# Editing a minibinder against an ACT domain-containing protein

The target, an ACT domain-containing protein from Acetobacteraceae (possibly just one domain of it): MCDPVLVPVRFSVLAESSPGLLPRLLQPLAKRDLTVDAMTARREGCDMRVELVLEAMPAEMVHLVAGNLGQVIGVMEVRVDTGSALKLVA

The starting design, a minibinder of 94 residues: SKKKEKEKRTRKLIKKLKKELRKVVLKVGKENGISKEGSEEIFDFKLLLMKELDELDAQANYLKLVITALEIMDPELKKTFIEDAADGVKAANQ

Here is the predicted structure of the unmutated complex.
Amino acid sequence: MCDPVLVPVRFSVLAESSPGLLPRLLQPLAKRDLTVDAMTARREGCDMRVELVLEAMPAEMVHLVAGNLGQVIGVMEVRVDTGSALKLVA
Amino acid sequence: SKKKEKEKRTRKLIKKLKKELRKVVLKVGKENGISKEGSEEIFDFKLLLMKELDELDAQANYLKLVITALEIMDPELKKTFIEDAADGVKAANQ
């Protein structure tokens, strides 16, 4: 019985703004019963840059969540940062 | 082929679980003087309720995540998130 390896992850999403974008970006996390520990969003013209930080998520799910985020309508880019990068989100 | 194999296993498991549930419903119905037709209708209704409960569980998990996310958002993001969510509901009803 191996416990899952938990890692800190930051998902950085660039997406076209559209009604309901922000709640839709939470669905891939909710589907996997994950929680979000920090969220930021910044408008860039017609686009949004959204960051989702999880301090301890199963490492095996990271690429699955990234793929699900990339399937959200309007998402153009998903960047994943893992490891010991220290990030405090106000 | 992998998709077909997984679908076969899932269908087989669902059939087995439905069969066991049906046995229980028929047994309880017989013990309470309910006709076989009445017991079959109860079984069908139970299956419908179980499907509705599964959908409600998924909605509850999503709402729980949204609530916890709102608790960690700064006030400006919270306002933006709520407005965006409202706009999304409005667009879906169009």

The site on the target began with a loop at S18 to G20 and ran along a helix from L21 to K31. From there it followed a loop at D33 to V36 into a strand from D37 to R43, with M48 nearby. It mixed nonpolar side chains with charged groups and exposed backbone.

The structures and binding outcomes here were all computed, and none was measured. Each round made one edit to the best design so far, the incumbent, and compared the two.

Round 1. The edit was I to S at position 72, in the binder's third helix, where isoleucine lay against target V36, D37 and A38. Per the model, binding moved downward, and the starting design remained the incumbent. The variant could not be placed reliably on the target, so its contacts were unknown. Serine is small and polar, and it probably could not supply the nonpolar bulk of isoleucine.

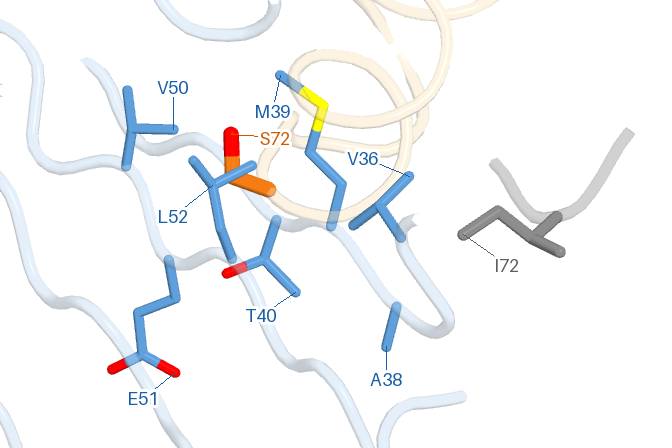
I to S at position 72, laid onto the earlier pose near target V36, D37's neighbor A38 and M39, with the old side chain gray, the new one orange and target residues blue. These views use one predicted model apiece and draw its polar contacts as dashes; the text counts only contacts that most of the models share.

Round 2. The edit was D to E at position 84, in the binder's fourth helix. The aspartate hydrogen-bonded to the backbone of target G20, L21 and L22. The prediction was a probably worse binder, and the edit was dropped. No dependable pose emerged. Glutamate's extra carbon may have put its charge where the start of the target helix could not accommodate it.

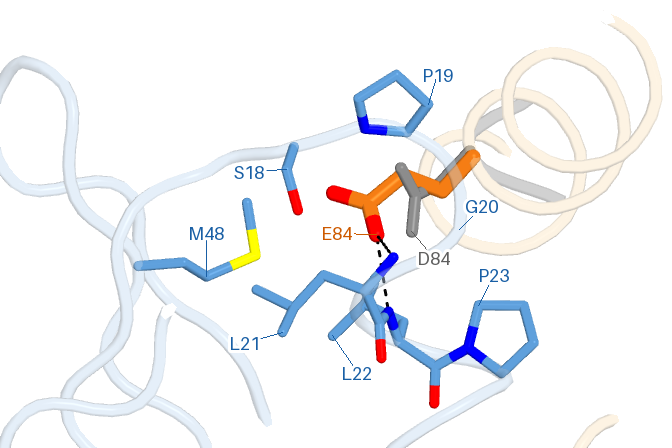
D to E at position 84, with target residues S18 through P23.

Round 3. The edit was Y to F at position 62, in the binder's third helix. The tyrosine touched target P23, L26, Q27 and A30 and hydrogen-bonded to the P23 backbone. Computationally, the variant bound far more favorably, and it became the incumbent. F62 still rested on P23, Q27 and A30. Elsewhere, binder L49 reached target P23, binder E52 hydrogen-bonded to target Q27, and binder L53 met target K31. Removing the hydroxyl may have spared the cost of burying a polar group and let the binder's second helix settle onto the target.

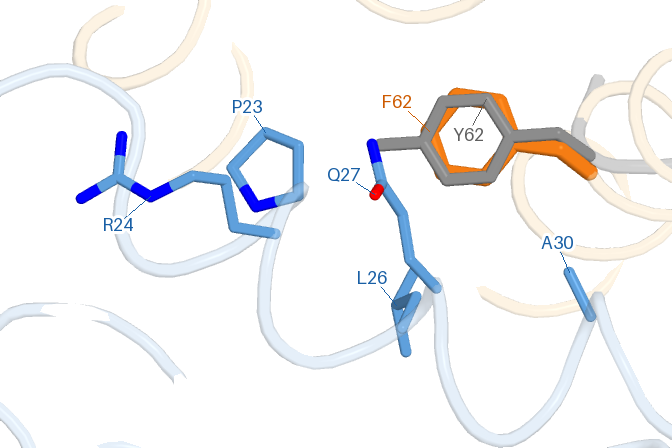
Y to F at position 62, with target P23, R24, L26, Q27 and A30.

Round 4. The edit was L to K at position 65, a turn further along the same helix, where leucine nestled among target L26, L29, A30, T35 and V36. Modelled binding fell sharply, so leucine stayed. The lysine touched target A30, D33 and L34, forming a salt bridge with D33 and a hydrogen bond with T35. The contacts just gained by binder L49, E52 and L53 disappeared. The new polar bonds apparently could not make up for leaving a hydrophobic patch.

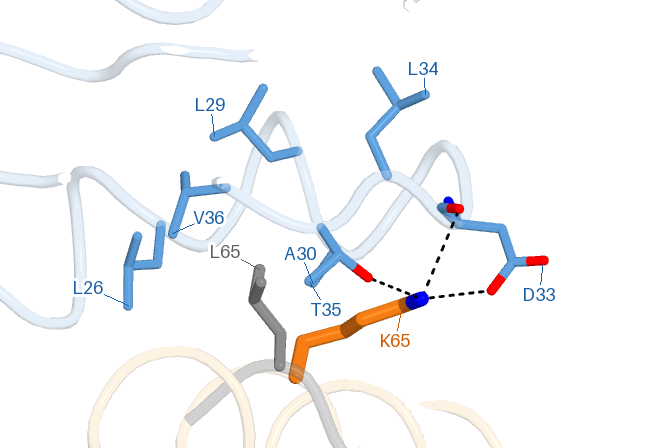
L to K at position 65, with target L26, L29, A30 and D33 through V36.

Round 5. The edit was L to G at position 77, in the binder's fourth helix, where leucine leaned on target M39 and T40. The model marked this as probably a better binder, and it was carried forward. Glycine only grazed target A41, but binder M73 now touched target T40, binder N61 hydrogen-bonded to target D33, and binder L53 reached target Q27. The benefit was likely indirect, with less bulk or a more flexible backbone letting other residues fit more closely.

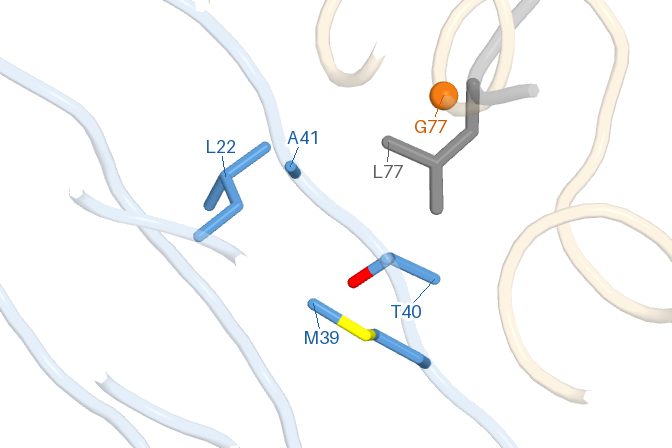
L to G at position 77, with target L22, M39, T40 and A41.

Round 6. The edit was D to I at position 84, replacing the aspartate that bonded to the backbone of target G20, L21 and L22. Computationally, the variant bound comparably to the incumbent, which was retained. Isoleucine gave up those bonds and touched target P19, while binder T80 met target L22. New nonpolar contact may have offset the loss, which suggests that missing hydrogen bonds alone did not explain the glutamate result on the starting design.

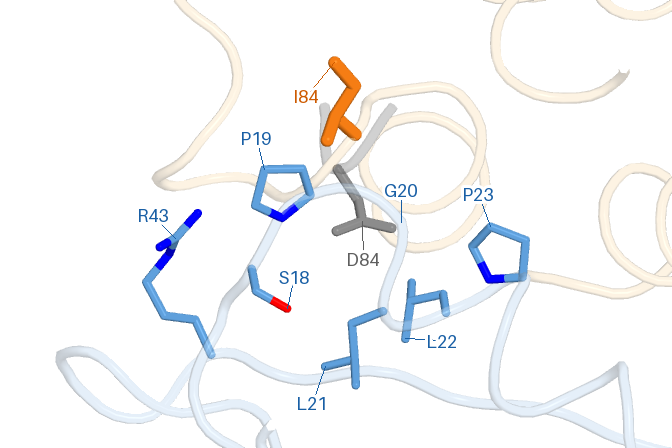
D to I at position 84, with target S18 through P23 and R43.

Round 7. The edit was K to L at position 46, in the binder's second helix, where lysine had no consistent contact with the target. Per the model, binding moved upward, and this variant took over as incumbent. The leucine settled against target P23, and binder T80 gained contact with target A41. A proline ring offers a nonpolar surface, which probably suited leucine better than a flexible, charged lysine.

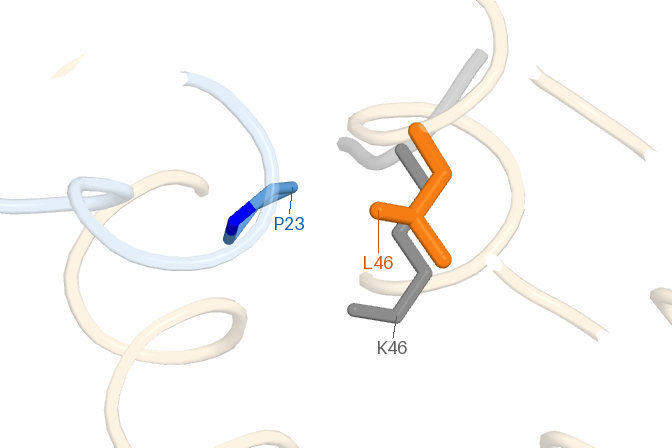
K to L at position 46, with target P23.

Round 8. The edit was A to I at position 58, in the binder's third helix, where alanine only brushed target A30 and K31. The prediction was a probably neutral change, and alanine stayed. Isoleucine made fuller contact with both residues, but binder F62 lost its contact with A30. One patch of packing seems to have been traded for another.

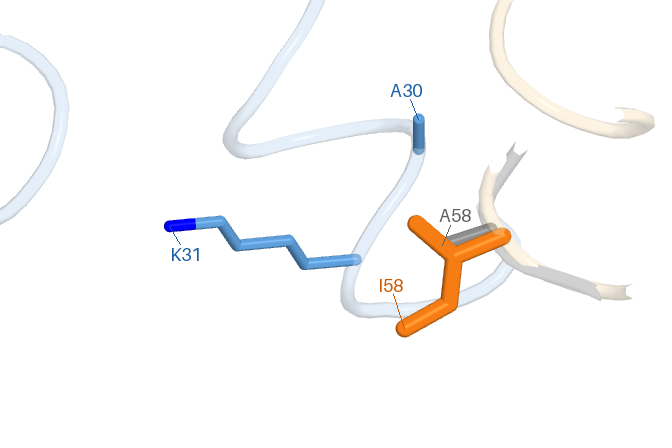
A to I at position 58, with target A30 and K31.

Round 9. The edit was I to Y at position 72, where isoleucine still lay along target V36, D37 and A38. Computationally, the variant bound less favorably than the incumbent and was set aside. Tyrosine found no lasting contact with the target, and binder T80 came away from target A41. Together with the serine result, this suggested that the spot preferred a medium-sized aliphatic side chain to either a small polar one or a large ring.

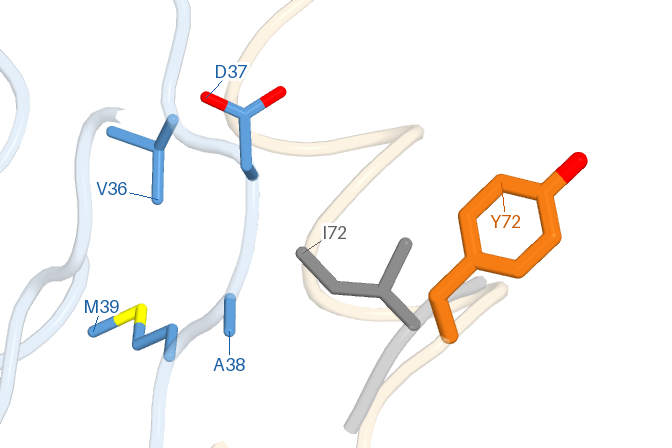
I to Y at position 72, with target V36, D37, A38 and M39.

Round 10. The edit was E to N at position 52, in the binder's second helix. The glutamate formed a salt bridge with target R24 and a hydrogen bond with target Q27. Modelled binding moved neither up nor down, and the incumbent stood. The shorter, uncharged asparagine lost both bonds and only skimmed Q27. Water competes for polar groups, so those bonds may have been worth little on balance.

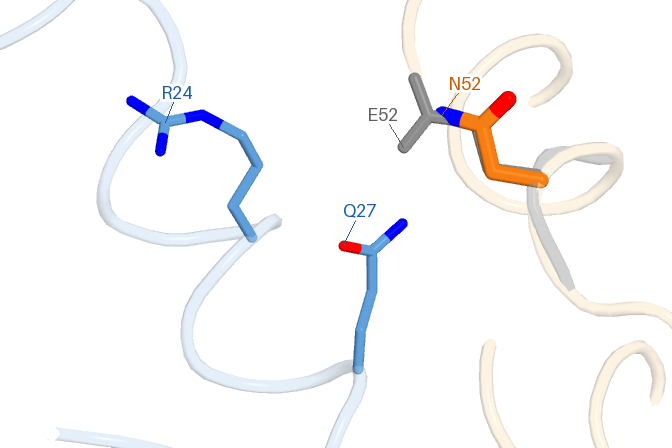
E to N at position 52, with target R24 and Q27.

Round 11. The edit was L to I at position 65, where leucine touched target L26, L29, A30, T35 and V36. The model called it probably neutral, and leucine was kept. Isoleucine held the same contacts apart from A30, while binder F62 lost touch with target L26. Unlike lysine, isoleucine still covered the hydrophobic patch, which probably mattered more than the exact branching of the side chain.

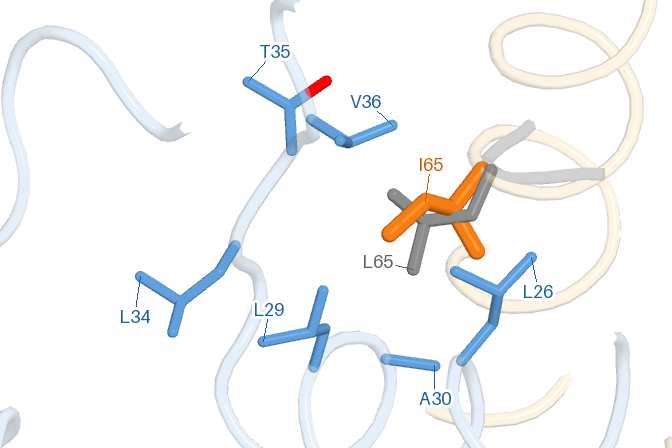
L to I at position 65, with target L26, L29, A30, T35 and V36.

Round 12. The edit was D to N at position 84, where aspartate sat against target G20, L21 and L22. Computed binding was comparable to the incumbent's, so the edit was not adopted. Asparagine preserved the hydrogen bonds to their backbone and also bonded to that of target S18. Target R43 switched its salt bridge from binder D87 to binder E83. A negative charge at position 84 appeared unnecessary, since a neutral side chain of similar shape did much the same job.

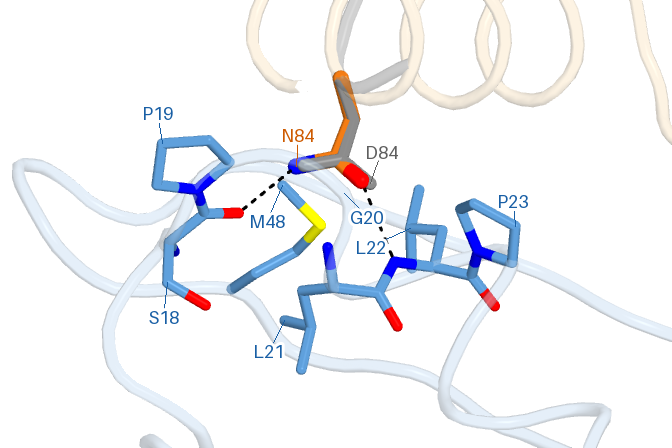
D to N at position 84, with target S18 through P23 and M48.

Round 13. The edit was T to I at position 80, in the binder's fourth helix, where threonine touched target A41 and M48. Per the model, binding held level, and threonine stayed. Isoleucine kept those contacts and extended to target R42 and R43, and binder E83 again replaced binder D87 as the partner of R43. The extra contact was with charged residues, which may have offered a nonpolar side chain little reward.

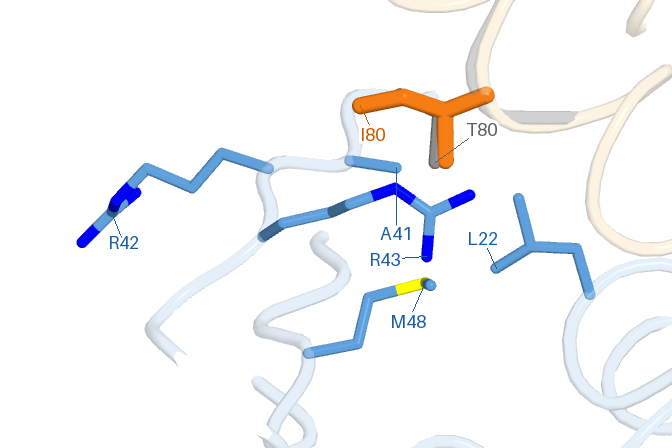
T to I at position 80, with target A41, R42, R43 and M48.

Round 14. The edit was D to E at position 87, also in the fourth helix. The aspartate rested on target P19 and formed a salt bridge with target R43. The change was predicted to be probably neutral and was not carried forward. Glutamate kept both interactions, perhaps because the long, flexible arginine could adjust to a longer partner.

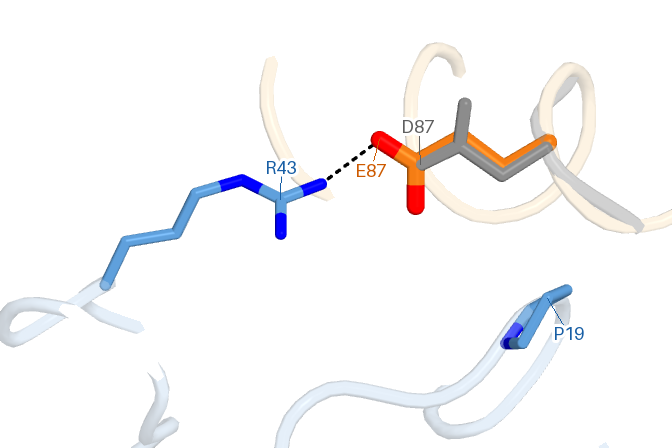
D to E at position 87, with target P19 and R43.

Round 15. The edit was L to S at position 49, in the binder's second helix. The leucine lay on target P23 and R24, with a backbone hydrogen bond to target Q27. Computationally, the variant bound about as well as the incumbent, which stayed in place. Serine kept that bond and added another to Q27, but gave up the packing. Binder E52 also lost its salt bridge to R24, and binder F62 drew away from target L26 and A30. The contacts did not readily explain why these losses went unpenalized.

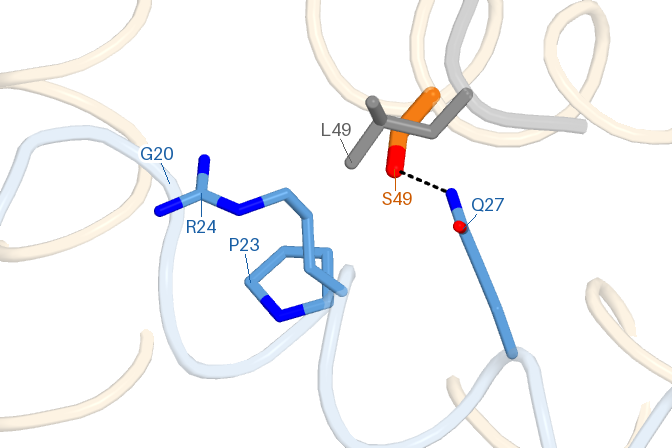
L to S at position 49, with target G20, P23, R24 and Q27.

Round 16. The edit was I to L at position 72, replacing the isoleucine beside target V36, D37 and A38. Modelled binding was essentially unchanged, and isoleucine was retained. Leucine touched only D37. Set beside serine and tyrosine, it suggested that size and aliphatic character counted for more here than the precise contacts.

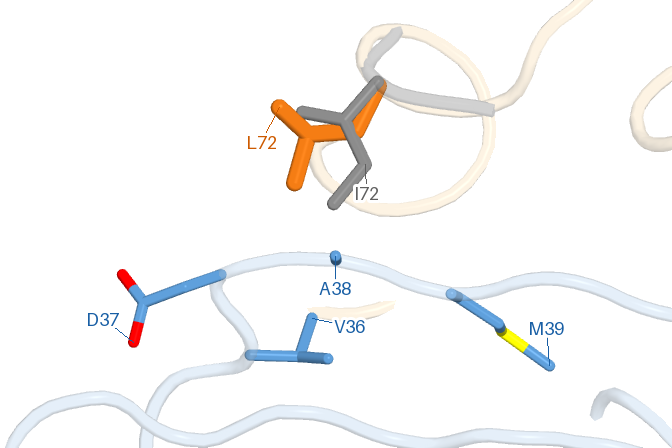
I to L at position 72, with target V36, D37, A38 and M39.

The best design overall was the incumbent from round 7, which was predicted to bind far better than the start and had a confidently modelled interface. It carried Y to F at position 62, L to G at position 77 and K to L at position 46.

Its sequence: SKKKEKEKRTRKLIKKLKKELRKVVLKVGKENGISKEGSEEIFDFLLLLMKELDELDAQANFLKLVITALEIMDPEGKKTFIEDAADGVKAANQ

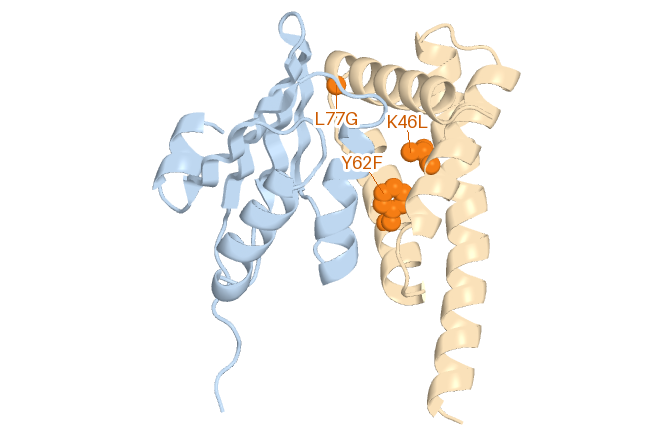
The whole final complex, with the target pale blue, the binder pale orange and the side chains that differ from the start as orange spheres.

The predictions favored a binder that covered the target helix with nonpolar side chains. Phenylalanine at binder position 62, over target P23, L26, Q27 and A30, gave the largest gain, and leucine at binder position 46 added cover on P23. Binder positions 65 and 72 did best with leucine or isoleucine, while position 77 did better with glycine than with leucine. Binder F81 also lay against target L22, P23, L26 and M39, though no edit tested its contribution.

The model was more permissive elsewhere on the binder. Position 84 accepted aspartate or asparagine bonded to the target backbone, or isoleucine against target P19. The swaps tried at binder positions 49, 52, 58, 80 and 87 made little predicted difference, even when contacts came or went. What the predictions disfavored was tyrosine at 62, lysine at 65, serine or tyrosine at 72 and, at least in the starting design, glutamate at 84.